Student: What kind of surface does this binder cover on its target?

Tutor: The target is a secondary thiamine-phosphate synthase enzyme, and the patch is mostly loops and a short helical stretch, with hydrophobic side chains among charged ones. The structures and outcomes here are all computed rather than measured, with binding judged by a model's score for the interface.

Student: Here is the target sequence: MIFKQKEITVKAPKRGFFVITDEILSSIDISDINVGMMNLFLKHTSASLTINENVSPDVRVDMENISNNLIPDGYIYEHSLEGKDDMPAHFKSSMFGVSLNIPITNGRLNLGTWQGIYLNEHRDYPTGRNIVITVYGQ

And here is the starting minibinder, 87 residues long: MSKKERVRALYERFEELLKRLGKRGEPYSRMFKVVYESIMKDGASPRTLDLIARYSQILFEEAYAIDKELFREFEQVLFEMVDVAEE

The predicted pose of the binder on its target:
């Protein structure tokens, strides 16, 4: 049984939804795992991780626009001292989630053809986001 | 029309769209020739689909930034070609 863990930092270029599959895969060697699992855990409360469509940028633009319509910056929140984007980012972090489990098969992530790993940056001024990658299997 | 003839027709349409990018389209023409050859050799194999997804991600990012209508035409032709390849 193989167990590996690594922590990486990924910074989105702006607020929005971004495919980071290549950044994850370049950071850790999974080629020796025939049947296993990759867990991703985002150590933040104002960003999130999802799996979604990996090729069409208009999908990611729409994800941002829809999420902003649902959880607007302009609403009056009790938690307001950290900027208008802060409470919406906290909600989206919990709504979309901060962890992923992805099967590993024959040394590759067993994703569907059109699936990518998203880092979703919910704050207006991006910072480095820490992701713990844990892989295990045989 | 045969599956291969339909794929070829869609690829020719895709190449016409690439010409609308001018010089910017030249790298993509080489990339998508590899895709076309992979479809013709192996159909919609896992390797072929991986090439399509990876190269389309690169092209679609640039096309969307330049001309959203051209991006939509690329997307339509490419996904139709994938659908035919998967038949």
């Amino acid at each position: 049984m193989i167990f590996k863990q690594k922590e990486i930092t990924v910074k989105a270029p702006k607020r929005g939804f971004f495919v980071i599959t290549d950044e994850i895969l370049s950071s850790i060697d999974i080629s020796d795992i025939n049947v296993g699992m990759m867990n991703l855990f985002l150590k933040h409360t104002s960003a999130s991780l999802t799996i979604n469509e990996n090729v069409s940028p208009d999908v990611r633009v729409d994800m941002e626009n829809i999420s902003n319509n649902l959880i607007p910056d302009g609403y009056i929140y009790e938690h307001s001292l950290e900027g208008k984007d802060d409470m919406p980012a906290h909600f989206k972090s919990s709504m979309f989630g901060v962890s992923l489990n992805i099967p590993i098969t024959n040394g590759r992530l067993n994703l569907g053809t059109w699936q990518g790993i998203y880092l979703n940056e919910h704050r207006d001024y991006p910072t480095g986001r820490n992701i713990v990658i844990t892989v295990y299997g045989q | 029309m045969s599956k291969k003839e339909r794929v070829r027709a869609l690829y020719e349409r895709f190449e016409e769209l690439l010409k609308r990018l001018g010089k910017r389209g030249e790298p993509y023409s080489r990339m998508f020739k590899v895709v076309y050859e992979s479809i013709m050799k192996d159909g919609a194999s896992p390797r072929t689909l991986d090439l399509i997804a990876r190269y389309s991600q690169i092209l679609f990012e640039e096309a969307y930034a330049i001309d959203k209508e051209l991006f939509r035409e690329f997307e339509q032709v490419l996904f139709e070609m994938v659908d035919v390849a998967e038949e």

How do they meet?

Tutor: Through the binder's third and fourth helices. Its Ala53, Phe79 and Val82 lie against target Trp114, and its Gln57, Phe60 and Phe79 against target Val55. Binder Tyr64 and Phe71 cover target Pro57 and Asp58, while binder Asp50 and Glu61 form salt bridges with target Arg108 and Arg60, respectively.

Student: With that as the parent sequence, what do the binder mutations Glu15Met and Gln57Lys do?

Tutor: They leave predicted affinity about the same. Position 15, in the first helix, has no lasting target contact either way. Lys57 trades target Val55 for Val19, and binder Leu49 settles against target Thr113, without evident benefit.

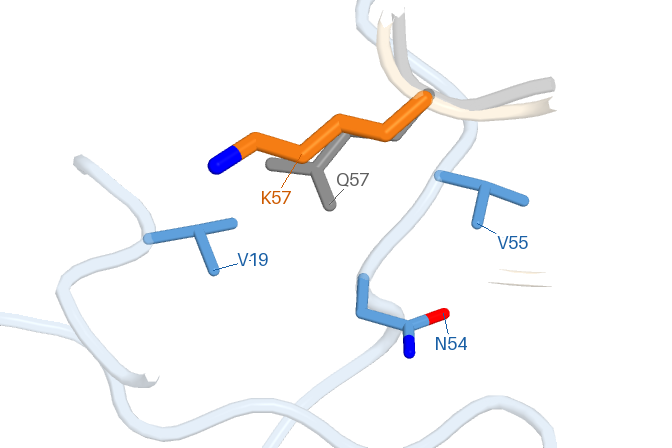
Gln57Lys is shown with the old side chain in gray, the new one in orange, and target Val19, Asn54 and Val55 in blue. These views use one predicted model apiece and draw its polar contacts as dashes; some don't hold up in repeat predictions, and the text doesn't count them.

Student: What about Gln57Arg with Glu61Val?

Tutor: This mutant is level by the score. Arg57 keeps target Val55 and adds a hydrogen bond to the backbone of target Val19, but Val61 loses the salt bridge to target Arg60. Gain and loss may cancel.

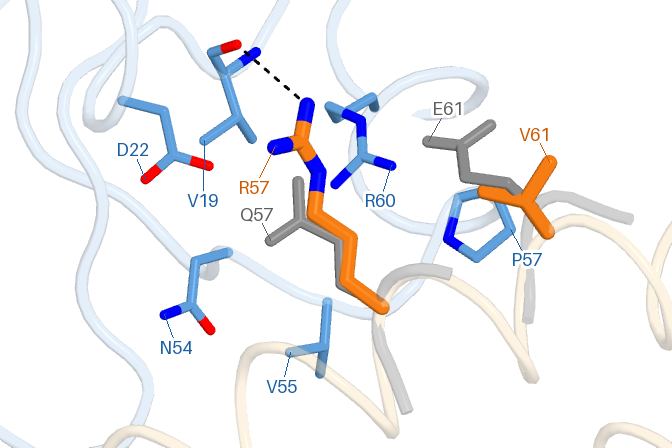
Gln57Arg and Glu61Val are shown near target Val19, Val55, Pro57 and Arg60.

Student: And Ala53Leu with Glu61Asp?

Tutor: No real change in affinity is expected. Leucine rests on target Trp114 as alanine does, and aspartate, though shorter than glutamate, still pairs with target Arg60.

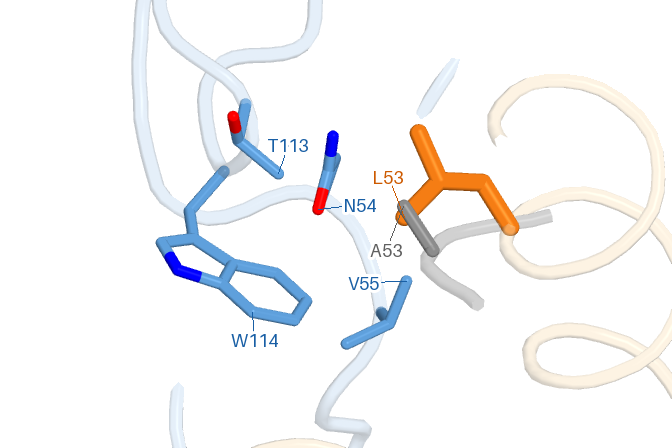
Ala53Leu appears beside target Asn54, Val55, Thr113 and Trp114.

Student: How does Gln57Leu with Glu61Phe fare?

Tutor: It is expected to reduce affinity. Hydrophobic side chains replace the polar ones facing target Val55 and Arg60, and phenylalanine cannot form a salt bridge. The mutant has no reliable modelled placement, however, so the cause is uncertain.

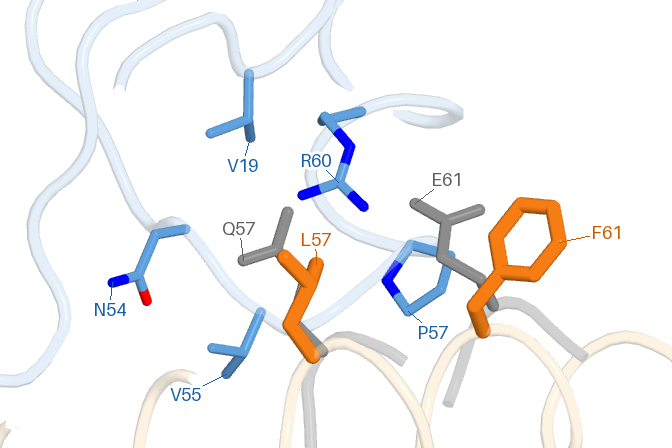
Gln57Leu and Glu61Phe are drawn with target Val55, Pro57 and Arg60.

Student: What happens with Ser56Phe and Phe60Trp?

Tutor: The mutant is inferior by the score. In the parent sequence, Ser56 grazes target Val55, and Phe60 covers target Val55 and Pro57. Larger rings might crowd this spot, but the predicted arrangement is too uncertain to tell.

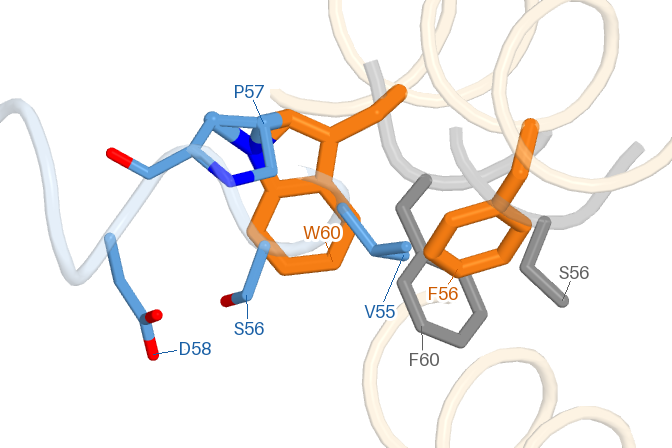
Phe60Trp and Ser56Phe appear with target Val55, Ser56, Pro57 and Asp58.

Student: And Asp50Gln with Phe71Leu?

Tutor: Predicted affinity holds steady. Gln50 turns the salt bridge with target Arg108 into a hydrogen bond, and Leu71 loses target Pro57 and only brushes Asp58. New contacts elsewhere, including binder Val82 and Glu86 with target Thr113, may compensate.

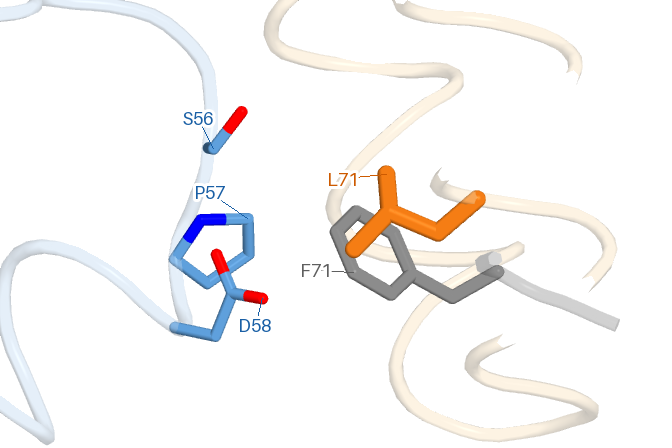
Phe71Leu is shown beside target Ser56, Pro57 and Asp58.

Student: What do Leu49Lys and Val82Arg do?

Tutor: They are expected to reduce affinity. Leu49 originally skims target Thr113, and Val82 leans on target Trp114. Long, charged side chains may suit that area poorly, though there is no trustworthy geometry to confirm it.

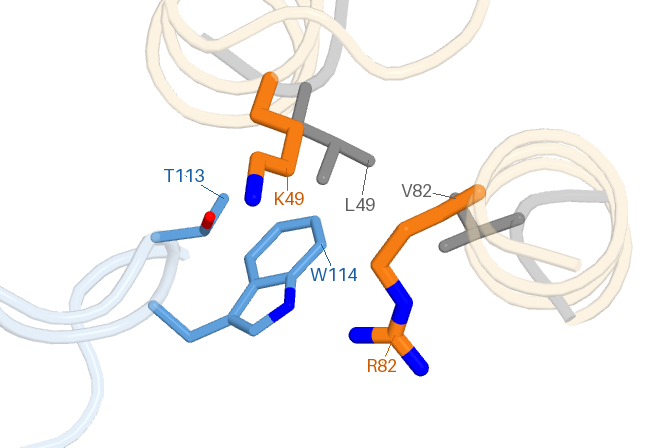
Val82Arg and Leu49Lys are drawn near target Thr113 and Trp114.

Student: How about Ala53Trp with Phe79Trp?

Tutor: By the score, it is inferior. Both original residues touch target Trp114, and Phe79 also meets target Val55. Two tryptophans may be too bulky here, but their contacts cannot be assigned with confidence.

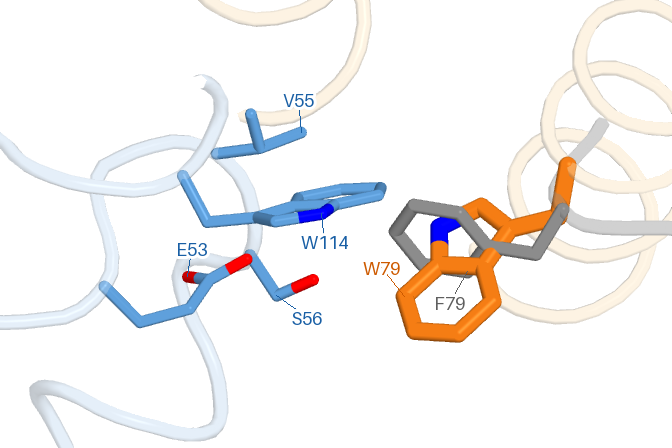
Phe79Trp appears with target Glu53, Val55, Ser56 and Trp114.

Student: And Ala53Met with Val82Tyr?

Tutor: Reduced affinity is expected here too. This pair also enlarges two residues facing target Trp114 and leaves the binder's placement unresolved, so crowding remains a guess. The starting design is still the parent sequence.

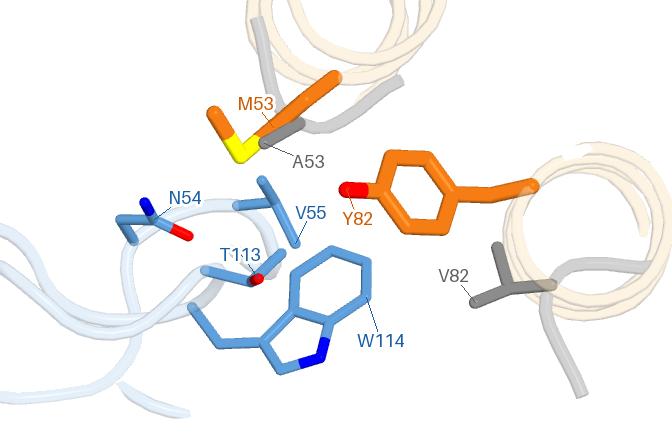
Ala53Met and Val82Tyr are shown with target Val55, Thr113 and Trp114.

Student: What comes of Pro46Asn with Glu75Lys?

Tutor: It is expected to enhance affinity greatly, and becomes the parent sequence. Glu75, in the fourth helix, hydrogen-bonds to target Ser56 but puts a negative charge near target Asp58. Lysine keeps that bond and forms salt bridges with target Glu53 and Asp58. Turning repulsion into attraction is a plausible explanation, but Asn46 also reaches target Arg108, where proline has no stable contact, so the credit cannot be separated.

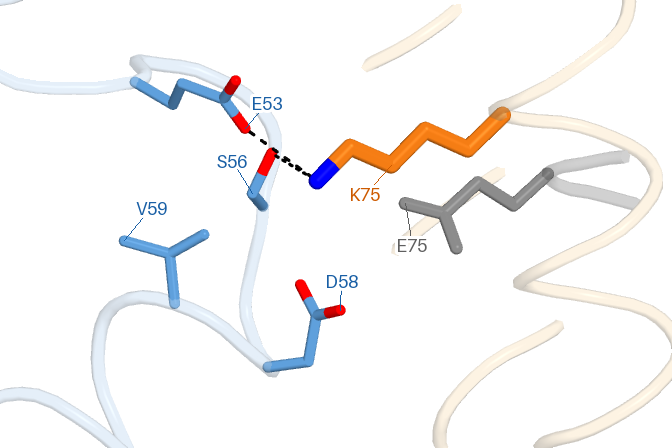
Glu75Lys is drawn among target Glu53, Ser56, Asp58 and Val59.

Student: From there, what about Asp50Glu with Gln57Ile?

Tutor: That mutant is far inferior by the score. Glu50 retains the salt bridge to target Arg108, and Ile57 lies against target Asn54 and Val55, where glutamine only grazes Val55. Yet binder Asn46, Leu49 and Ser56 lose target Arg108, Thr113 and Trp114, respectively. Other contacts form, so the third helix may be settling differently and less favorably.

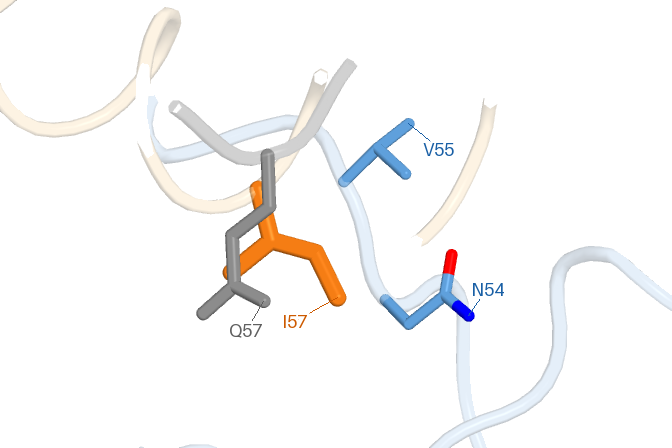
Gln57Ile appears beside target Asn54 and Val55.

Student: And Ala53Val with Gln57Asp?

Tutor: It is far superior by the score, and both mutations join the parent sequence. Ala53 makes only glancing contacts at this stage, whereas valine nestles against target Thr113 and Trp114, perhaps filling a small gap. Asp57 engages target Val55 more fully than glutamine, and binder Glu61 gains target Pro57. Either mutation, or both, could be responsible.

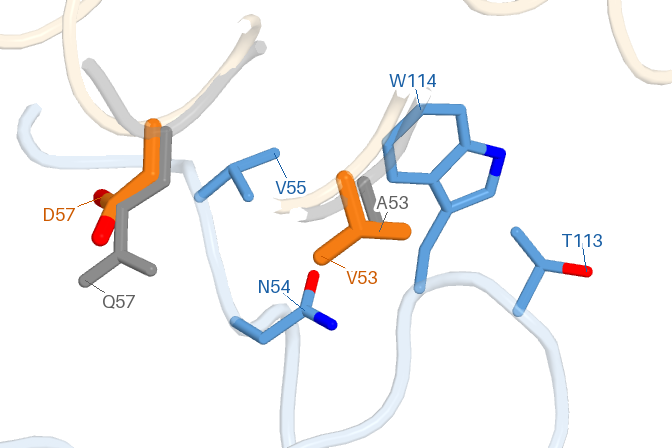
Ala53Val and Gln57Asp are shown with target Asn54, Val55, Thr113 and Trp114.

Student: What do Thr48Val and Phe71Tyr change?

Tutor: Little in predicted affinity, so neither is kept. Position 48 has no persistent target contact. Tyr71 preserves the ring's contacts with target Pro57 and Asp58 and adds a hydrogen bond to Asp58, which may merely replace one with water.

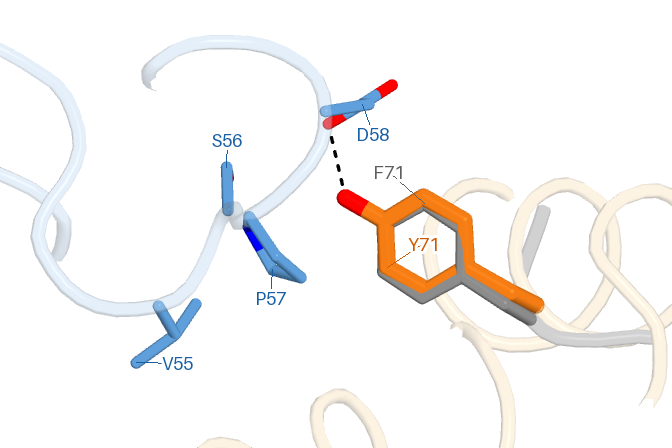
Phe71Tyr is drawn near target Val55, Ser56, Pro57 and Asp58.

Student: How does Asn46Asp with Val53Tyr fare?

Tutor: It is expected to reduce affinity sharply. Asp46 adds a salt bridge to target Arg108, but Tyr53 leaves target Thr113 and Trp114 for Asn54 and Val55. The ring probably cannot fit where valine sits, and the new charge pair does not rescue the mutant.

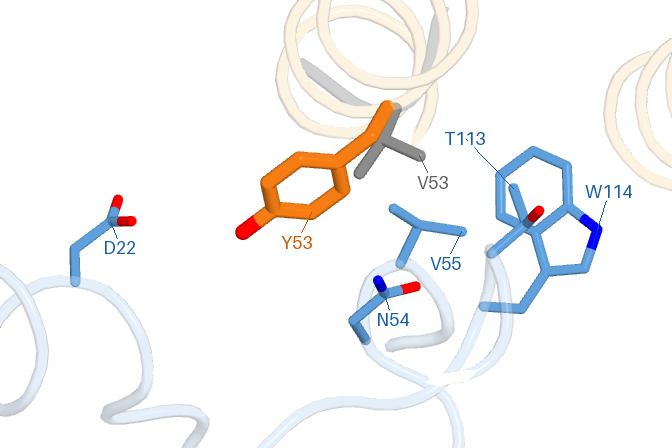
Val53Tyr appears with target Asn54, Val55, Thr113 and Trp114.

Student: And Asp57His with Val82Ala?

Tutor: This one is inferior by the score. His57 hardly reaches target Val55, and the smaller Ala82 keeps target Trp114 but loses Thr113. Binder Glu61 also slips off target Pro57. Looser packing may be the cause, although binder Ile52 gains target Trp114.

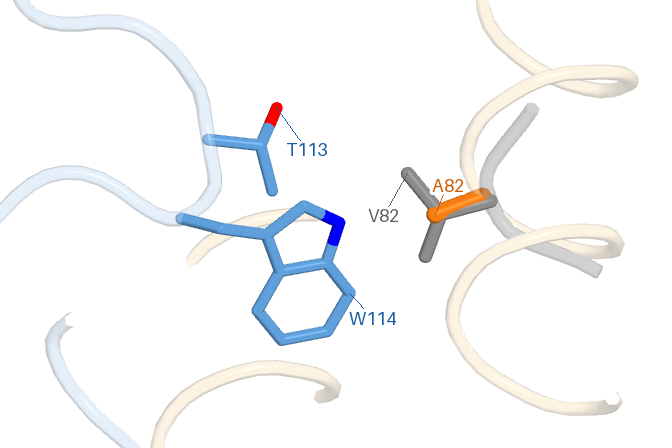
Val82Ala is shown beside target Thr113 and Trp114.

Student: What about Ser45Thr with Glu80Ala?

Tutor: It roughly ties with the parent sequence by the score and is not carried forward. Neither position, one in a loop and one in the fourth helix, steadily touches the target before or after.

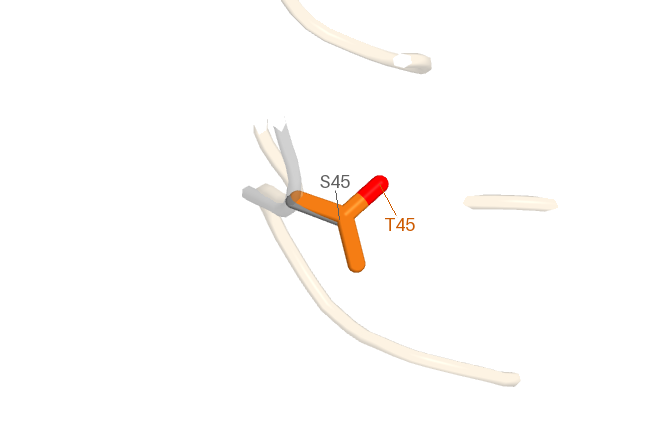
Ser45Thr is shown with no target residue close enough to draw.

Student: What happens with Glu61Leu and Phe79Ile?

Tutor: A large reduction in affinity is expected. Leu61 stays on target Pro57 but loses the salt bridge to Arg60. Ile79 retains target Trp114 but cannot span to Glu53 and Val55 as the ring does, and binder Asp57 loses target Val55 too. The earlier mutant containing Glu61Val tolerates losing that bridge, which points tentatively toward Phe79, though its parent sequence differs.

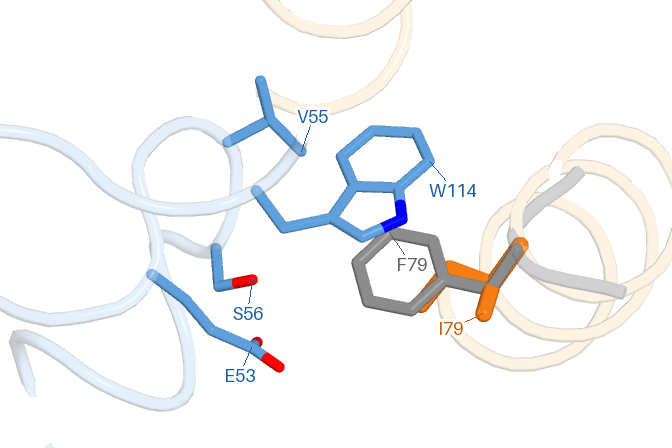
Phe79Ile is drawn with target Glu53, Val55, Ser56 and Trp114.

Student: And Val53Leu with Asp57Asn?

Tutor: By the score, it is far inferior. Leu53 keeps target Trp114, but both it and binder Val82 lose target Thr113. Asn57 still meets target Val55, now without a charge. Shape at 53 or charge at 57 could matter, and the contacts do not settle which.

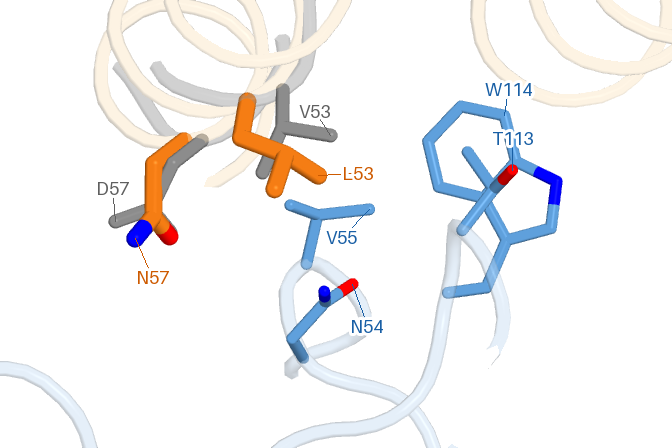
Val53Leu and Asp57Asn appear near target Asn54, Val55, Thr113 and Trp114.

Student: Which design comes out best overall?

Tutor: The one carrying Pro46Asn, Ala53Val, Gln57Asp and Glu75Lys. It is far superior to the start by the score, and its interface is confidently predicted.

Its sequence is: MSKKERVRALYERFEELLKRLGKRGEPYSRMFKVVYESIMKDGASNRTLDLIVRYSDILFEEAYAIDKELFREFKQVLFEMVDVAEE

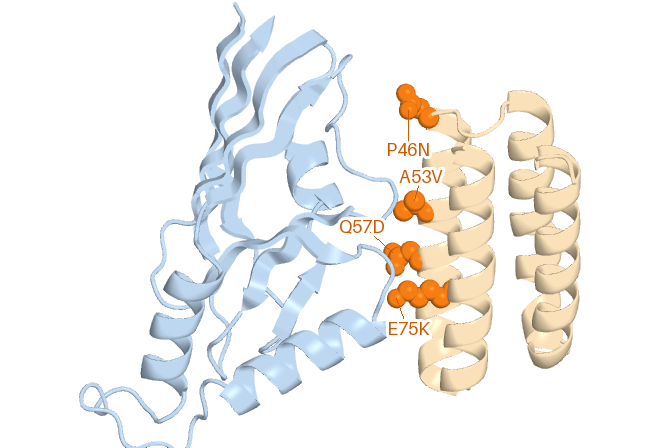
The whole final complex shows the target in pale blue and the binder in pale orange, with side chains that differ from the start as orange spheres.

Student: So what does this target want from a binder?

Tutor: The predictions favor compact hydrophobic residues, here valines, at binder positions 53 and 82 against target Thr113 and Trp114. They favor binder Phe79 spanning target Glu53, Val55 and Trp114, with binder Asp57 and Phe60 also on Val55. Binder Tyr64 and Phe71 cover target Pro57 and Asp58, though position 71 appears to tolerate leucine or tyrosine.

Around that packing, they favor complementary polar groups: binder Lys75 by target Glu53 and Asp58, binder Asn46 and Asp50 by target Arg108, and binder Glu61 by target Arg60.

On the binder, they suggest avoiding a negative charge at 75, bulky residues at 53, leucine or isoleucine at 57, larger rings at 56 and 60, and either enlarging or shrinking 79 and 82. Because the mutations come in pairs, each single-position preference remains an inference.